The target is an Rrf2 family transcriptional regulator from Vibrio parahaemolyticus.

Target sequence: MNLSNKGTLLHGKLNLAIYTLGHLVGKIEPVSLRQLAVDSGCSVSYLEQTFCLLLKANIVTSTRGPGGGYMLSDITGTKTSVRSIVLAIDSETFSQCRNNKLYQHLEEAMGYITLAEATASNQD

Starting binder sequence: KKKKKKKKMEKELKKIFEAYKEAIKLFKKNMDKDSPEFKKLIELLKFVFQLNLNKFRKHGLLTKEEFEKLEEEFEEGMEDLMKPQ

This is the structural model for those sequences.
Amino acid sequence: MNLSNKGTLLHGKLNLAIYTLGHLVGKIEPVSLRQLAVDSGCSVSYLEQTFCLLLKANIVTSTRGPGGGYMLSDITGTKTSVRSIVLAIDSETFSQCRNNKLYQHLEEAMGYITLAEATASNQD
Amino acid sequence: KKKKKKKKMEKELKKIFEAYKEAIKLFKKNMDKDSPEFKKLIELLKFVFQLNLNKFRKHGLLTKEEFEKLEEEFEEGMEDLMKPQ
Repeated sequence: MNLSNKGTLLHGKLNLAIYTLGHLVGKIEPVSLRQLAVDSGCSVSYLEQTFCLLLKANIVTSTRGPGGGYMLSDITGTKTSVRSIVLAIDSETFSQCRNNKLYQHLEEAMGYITLAEATASNQD
Repeated sequence: KKKKKKKKMEKELKKIFEAYKEAIKLFKKNMDKDSPEFKKLIELLKFVFQLNLNKFRKHGLLTKEEFEKLEEEFEEGMEDLMKPQ
């Protein structure tokens, strides 16, 4: 994805969420945020903030203790829409824009894309 | 089976282009280009557009050349939208 890696806060946050969640697709054992931070180049602290929101939205589950980390609630990512991910991590945009026709079209379009599909497009 | 999938994906791509046209209409109504709301919607449009193109590429509905051309056309359109005056 080459539109802008240093773009606005929203664009970067969404790309990070999709990219890190992509590393969880198909994983049947938890993956630590430390490992995800290594893969993404972001701090564990920054990922903790994002994954807290994903956990609250039940997009991921967590396991504590040694060998712990995160797993997708929907392991294959085939029933998890990009819409649900965006709403989980950026409720502010929804709150500000829910009556805006452009946002409504984009929200519908995001509902057509699954996490599995989105992460396949992130592979080179 | 492939033709039915292609028709569905073409309908989805049409919806993305409709969202793009709506962004242009917002500009033409003197929407504040620096407003947090407008900037968020534009970034979301870029994000959704890229995801849909990647999906079409993966499903074999776009050649590499077609993908790159659409991506370039989209970026040029976004640059035109963001130009002053």

All structures and outcomes here are computed predictions, and none has been tested by experiment.

## Variant 1: L44F

For the L44F variant, the predicted verdict is an impaired binder, so the starting design remains the current lead. Leu44, on the binder's second helix, packs against the target's Tyr103, Leu106 and Met110. With phenylalanine there, no reliable bound arrangement emerges. The side chain is still hydrophobic, so its shape probably fits poorly among these particular neighbours.

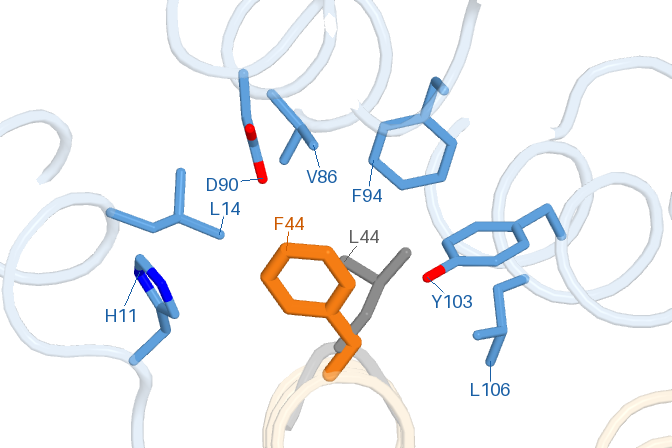
L44F near target Leu14, Tyr103 and Leu106, with the old side chain gray, the new one orange and target residues blue. In every panel, a dashed line is a polar contact in that particular model; a bond that most other predictions lack is treated as absent in the text.

## Variant 2: L26F, L44F, H59Y

L26F, L44F and H59Y, placed in the current lead, shift predicted binding unfavorably. Binder Leu26 rests on target Leu102 and binder His59 grazes target Glu117, but with the larger rings the complex cannot be modelled with confidence. L44F does this alone, so we learn only that the other replacements fail to rescue it.

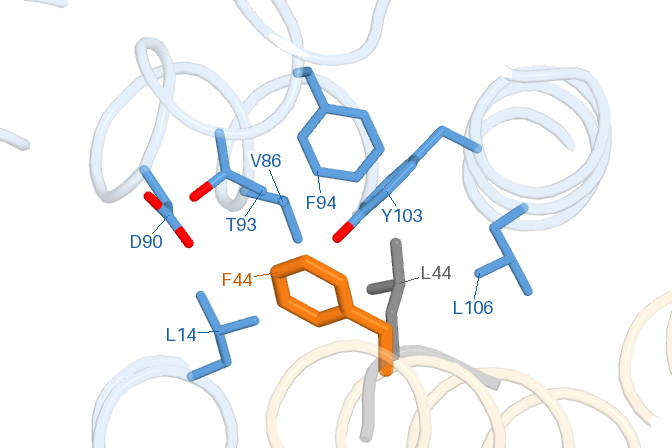
L44F with target Leu14, Val86, Phe94 and Tyr103.

## Variant 3: L51Y

The thing to know about L51Y is that it weakens the predicted interaction. Leu51, further along the second helix, lies against target Val82, Ile113 and Ala118. Tyrosine leaves the binder's placement uncertain, suggesting that this nonpolar patch has little room for a large ring.

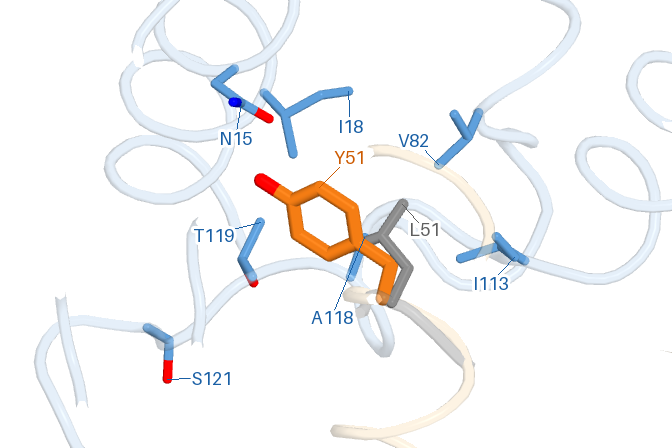
L51Y with target Val82, Ile113 and Ala118.

## Variant 4: K58L

The K58L variant is predicted to bind more strongly than the current lead, and takes its place. Lys58, late in the second helix, touches target Ala120. Leucine keeps that contact and also packs against target Glu117, while binder His59 gains a hydrogen bond to the same glutamate. Binder Glu43 leaves target Thr8. A compact nonpolar side chain may help this end of the helix settle against the target.

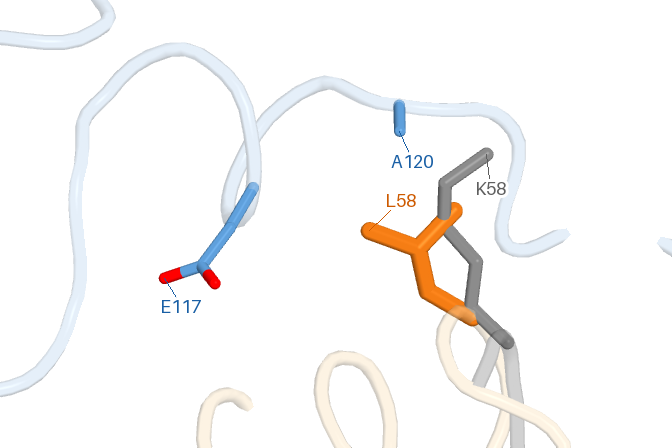
K58L with target Glu117 and Ala120.

## Variant 5: F47Q

For F47Q, the predicted verdict is an equivalent binder, and the current lead stands. Phe47, midway along the second helix, covers target Leu14, Asn15, Ile18, Val82 and Val86; glutamine keeps only Leu14. Binder Leu51 moves from target Ile113 toward Ile18, and binder Lys40 changes polar partners. The contacts do not explain why losing so much packing costs so little.

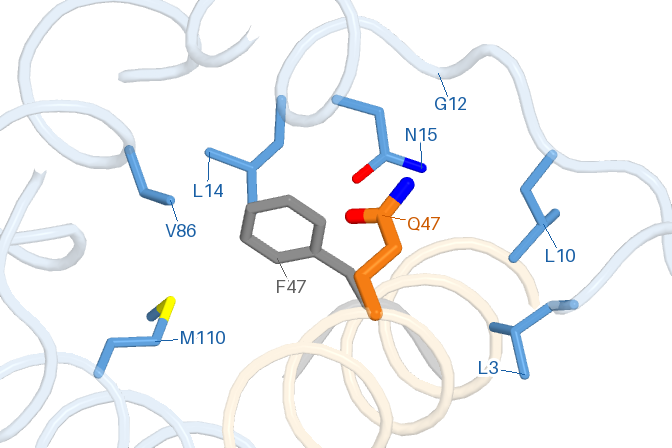
F47Q with target Leu14, Asn15 and Val86.

## Variant 6: L41Y, K55R

Introducing L41Y and K55R moves predicted binding in the unfavorable direction. On the second helix, Leu41 touches target Cys97 and Tyr103, whereas tyrosine lies against Leu102, Tyr103 and Leu106. Binder Leu44 loses Tyr103. Arginine preserves binder Lys55's salt bridge to target Glu117, but not its hydrogen bond to the backbone of target Tyr112. Either replacement could be responsible.

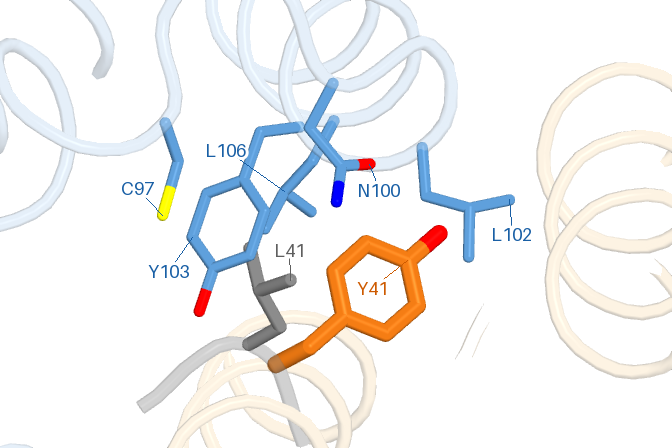
L41Y with target Cys97, Leu102, Tyr103 and Leu106.

## Variant 7: L41V

The point about L41V is that it weakens the modelled interaction. Valine keeps target Tyr103 and trades Cys97 for Leu102, while nearby binder Leu44 loses target Leu106 and Met110. Valine is shorter than leucine and branches closer to the backbone, so leucine's shape may matter to how this stretch of helix sits.

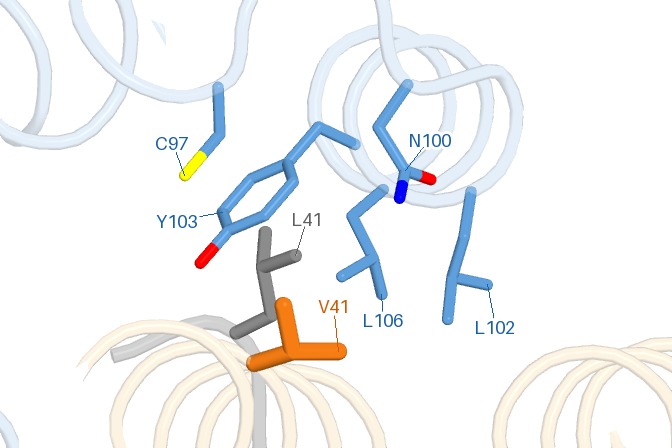
L41V with target Cys97, Leu102 and Tyr103.

## Variant 8: L51R, E75D

The variant carrying L51R and E75D is expected to bind less strongly than the current lead. Arg51 gives up leucine's packing on target Val82 and Ile113, instead touching Ile18 and hydrogen bonding to Asn15 and the Ala118 backbone. Position 75, on the binder's third helix, has no lasting contact either way. The long, charged arginine is thus the likelier cause, despite its hydrogen bonds.

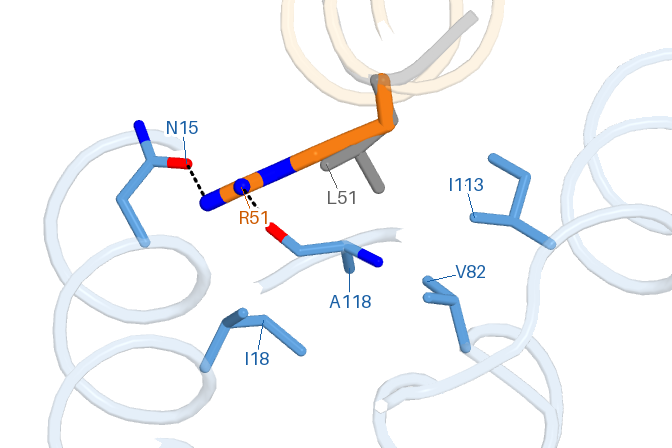
L51R with target Asn15, Ile18, Ile113 and Ala118.

## Variant 9: K15R, E18D

For K15R with E18D, both on the first helix, the predicted verdict is an equivalent binder, and neither is kept. Binder Lys15 only brushes target Tyr112, while arginine forms a salt bridge with Glu108. Binder position 18 makes no steady contact before or after. Exposed salt bridges compete with water, which may explain the lack of benefit.

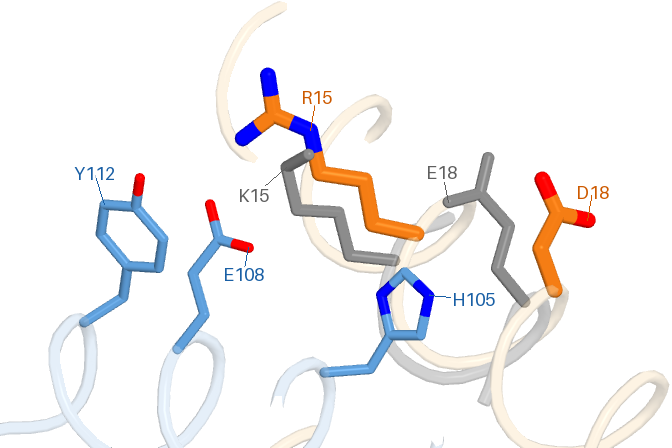
K15R and E18D with target His105, Glu108 and Tyr112.

## Variant 10: E37K, L44K

E37K and L44K, placed in the current lead, shift predicted binding sharply for the worse. Binder Glu37 touches target Cys97, and binder Leu44 meets target Tyr103, Leu106 and Met110. With both turned to lysine, no dependable complex is found. Putting a charge against that hydrophobic surface is a plausible cause, although the charge reversal at 37 may contribute.

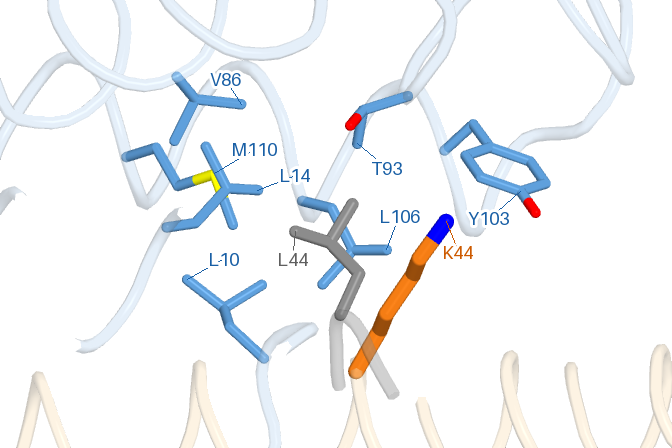
L44K with target Tyr103, Leu106 and Met110.

## Variant 11: I16M, A19L, K55Y

Taken together, I16M, A19L and K55Y weaken the predicted interaction. On the first helix, Met16 stays clear of the target, as isoleucine does, and Leu19 packs on target His105, which alanine hardly reaches. Binder Tyr55 lies against target Ile113 and Glu117 but lacks lysine's salt bridge and backbone hydrogen bond. Binder His59 also loses its bond to Glu117. These polar losses may outweigh the added packing.

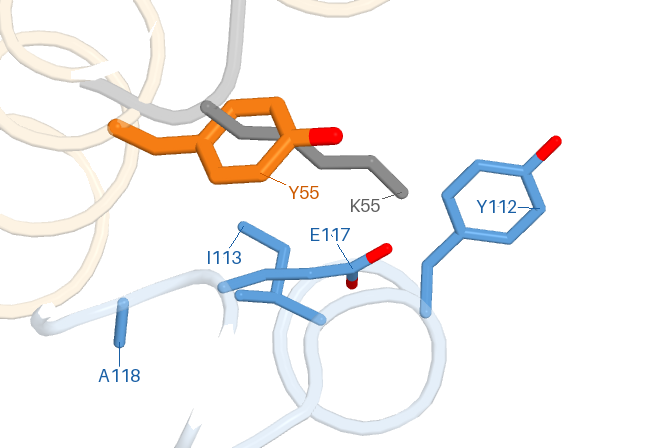
K55Y with target Tyr112, Ile113 and Glu117.

## Variant 12: K40D, L44F, F47Q

The variant with K40D, L44F and F47Q is predicted to bind about as strongly as the current lead, which stays in place. The binder shifts on the target. Its Asp40 abandons lysine's partners, target Glu92 and Gln96, and hydrogen bonds to the backbone of Leu10 and His11. Its Phe44 enters a broad site including target Leu10, Leu14, Val86 and Phe94, and its Gln47 hydrogen bonds to target His11 and Asn15.

A replacement that is harmful alone is therefore tolerated here, perhaps because the changed neighbours give the ring room.

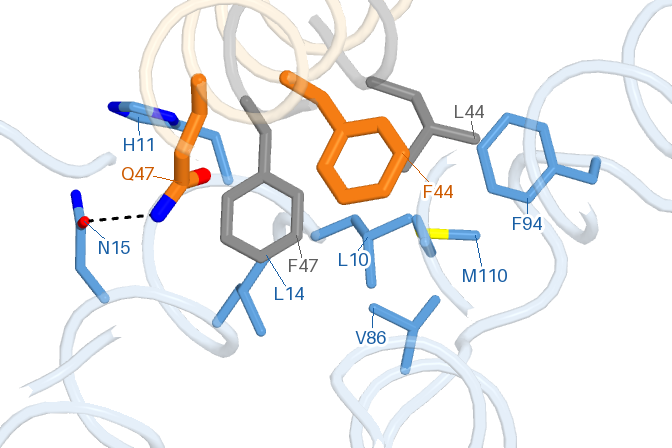
L44F and F47Q with target Leu10, His11, Leu14, Asn15 and Phe94.

## Variant 13: E37S, N54Y, K55H

For E37S, N54Y and K55H, the predicted verdict is a severely impaired binder. In the current lead, binder Glu37 touches target Cys97, binder Asn54 has no steady partner, and binder Lys55 bonds to target Tyr112 and Glu117. Histidine is shorter than lysine and mostly uncharged, so it may not sustain those bonds. With no trustworthy structure for the variant, the cause remains open.

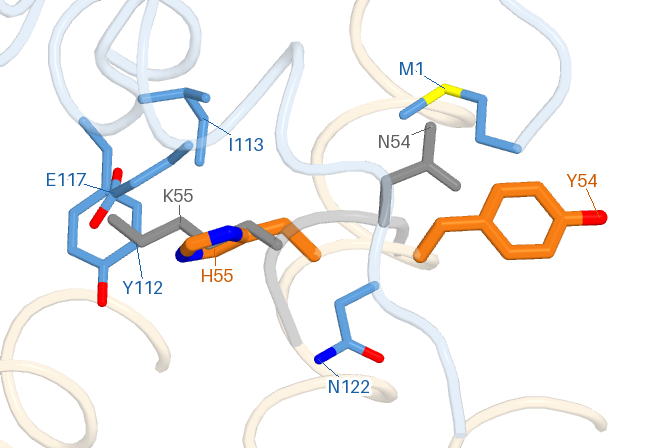
K55H and N54Y with target Tyr112, Ile113 and Glu117.

## Variant 14: L44D

L44D, placed in the current lead, shifts predicted binding very unfavorably. The binder loses any well-defined position once aspartate replaces the leucine facing target Tyr103, Leu106 and Met110. A carboxylate is costly to strip of water and offers little nonpolar surface. This single replacement supports the inference that position 44 needs to be hydrophobic.

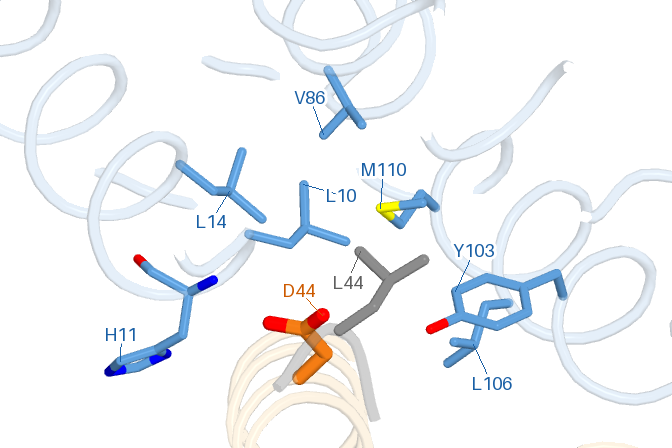
L44D with target Tyr103, Leu106 and Met110.

## Variant 15: L41I, V48M, N54Y

What matters about L41I, V48M and N54Y is that together they greatly weaken the predicted interaction. Binder Leu41 packs on target Cys97 and Tyr103, and binder Val48, on the same helix, on target Leu106 and Met110. The variant yields no convincing complex. Isoleucine branches early like valine, methionine needs more room, and tyrosine adds bulk at the previously free position 54, but their effects cannot be separated.

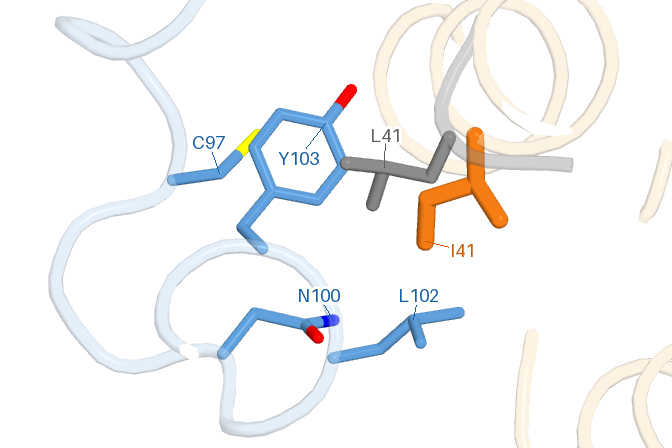
L41I with target Cys97, Leu102 and Tyr103.

## Variant 16: I16V, K46M, V48A

With I16V, K46M and V48A, the binder is expected to bind less strongly than the current lead. Its positions 16 and 46 previously lack steady contacts; now Val16 reaches target Tyr112 and Met46 skims target Leu3. Binder Ala48 keeps target Met110 but loses Leu106, and binder Lys40 lets go of target Glu92 and Gln96. Thinner packing at 48 is a reasonable, though unproven, explanation.

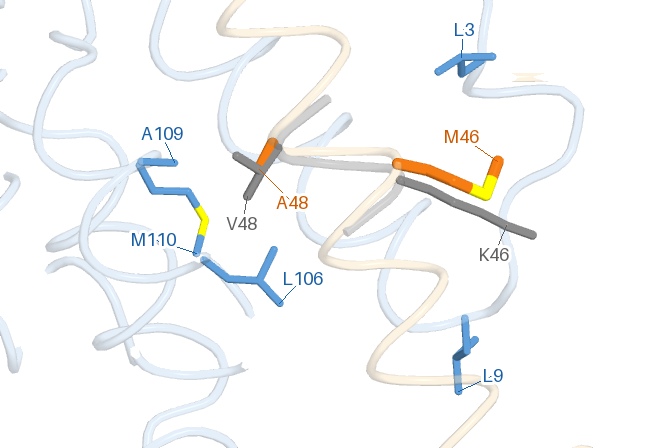
V48A and K46M with target Leu3, Leu106 and Met110.

## Variant 17: A19I, K40D, N54K

For A19I, K40D and N54K, the predicted verdict is an improved binder, which becomes the current lead. Binder Ile19 packs on target His105 and Leu106, extending alanine's faint contact, and binder Glu22 gains a hydrogen bond to His105. Binder Asp40 exchanges lysine's bonds to target Glu92 and Gln96 for contact with Leu10 and Thr93. Binder Lys54 reaches the backbone of target Ala118 and Ala120, forming hydrogen bonds that asparagine lacks.

The gain comes despite binder Lys55 losing its salt bridge, and belongs to the replacements as a group.

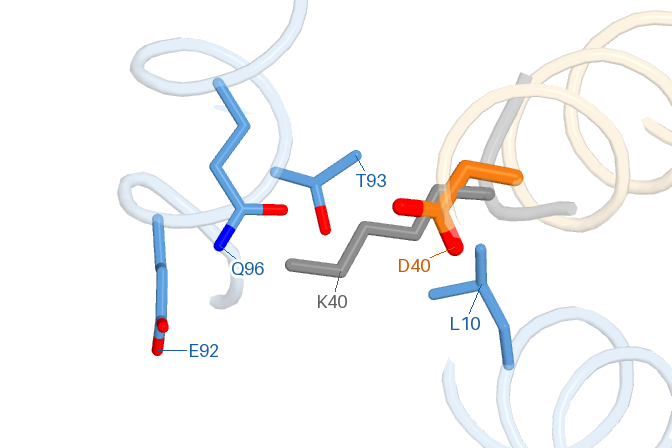
K40D with target Leu10, Glu92, Thr93 and Gln96.

## Variant 18: A23I, F47Q, N52Q

A23I, F47Q and N52Q leave predicted binding about where it is, and are not carried forward. Binder Ile23 adds target His105 and Leu106 to alanine's contact with Leu102, but binder Ile19 loses Leu106. Binder Gln47 retains only target Leu14 and Asn15 from phenylalanine's broad footprint, and binder Gln52 touches target Ile113 just as asparagine does. Gains and losses may simply cancel.

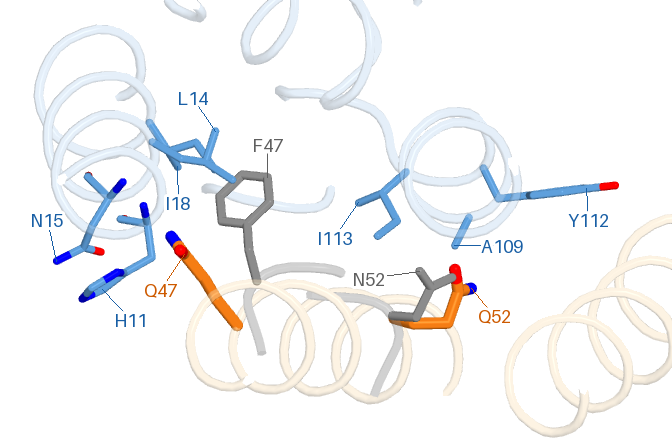
F47Q and N52Q with target Leu14, Asn15 and Ile113.

## Variant 19: E22Y, L51S

The thing to know about E22Y with L51S is that the pair strengthens the predicted interaction, and both are kept. On the first helix, Tyr22 replaces glutamate's hydrogen bond to target His105 with packing across Lys101, Leu102 and His105. Binder Ser51 keeps target Ile113 but gives up Val82 and Ala118. Meanwhile, binder Asp40 gains hydrogen bonds to the backbone of target Leu10 and His11.

The ring may supply useful surface, and the small serine may let the second helix settle differently. Neither is tested alone.

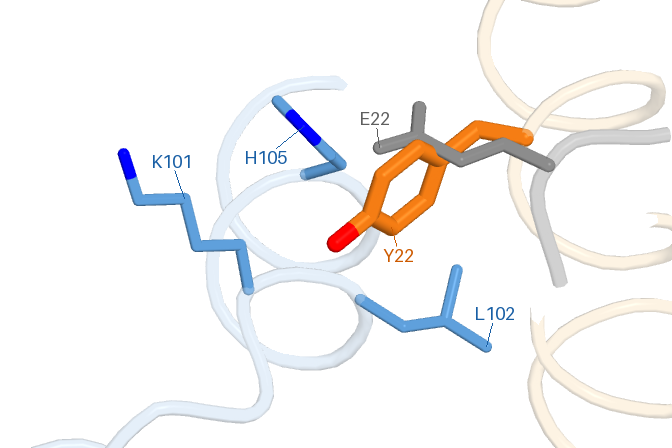
E22Y with target Lys101, Leu102 and His105.

## What the predictions favor

The best design overall is variant 19, which carries A19I, E22Y, K40D, L51S, N54K and K58L. It has a confidently modelled interface and is predicted to bind far better than the starting design.

Final binder sequence: KKKKKKKKMEKELKKIFEIYKYAIKLFKKNMDKDSPEFKDLIELLKFVFQSNLKKFRLHGLLTKEEFEKLEEEFEEGMEDLMKPQ

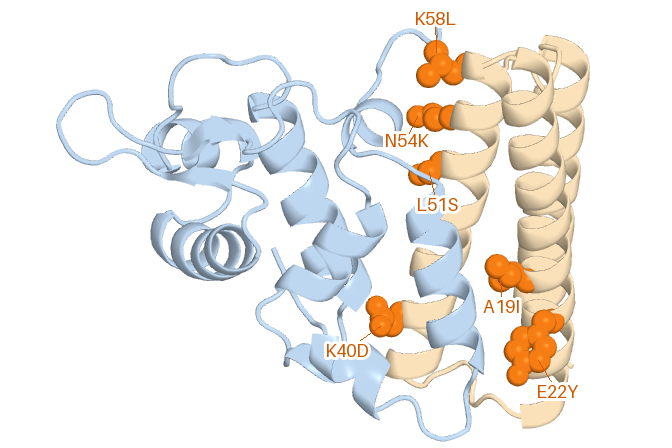
The final complex, with the target pale blue, the binder pale orange and side chains that differ from the start as orange spheres.

The predictions favor a hydrophobic centre on the binder's second helix: Leu41 against target Leu102 and Tyr103, Leu44 against Leu10, His11 and Tyr103, and Val48 against Leu106 and Met110. Binder Phe47 covers target Leu14 and Val82, although glutamine is tolerated there. On the first helix, they favor broad, largely nonpolar side chains, with Ile19, Tyr22 and Leu26 covering the target's stretch from Lys101 to His105.

Around this centre, the favored polar groups often meet the target's backbone. Binder Asp40 bonds to that of Leu10 and His11, and binder Lys55 to that of Tyr112, while binder His59 bonds to the side chain of target Glu117. Binder Lys54 and Leu58 arrive with improvements but show no steady contact in the final model, so their lasting role is uncertain.

The predictions argue against charge at binder position 44, and against phenylalanine there unless its neighbours also change. They disfavor bulky residues at 51, where serine is accepted, and valine at 41. Every variant that replaces binder Leu41, Val48 or Lys55 fares worse, though mostly alongside other replacements, so these residues are best retained.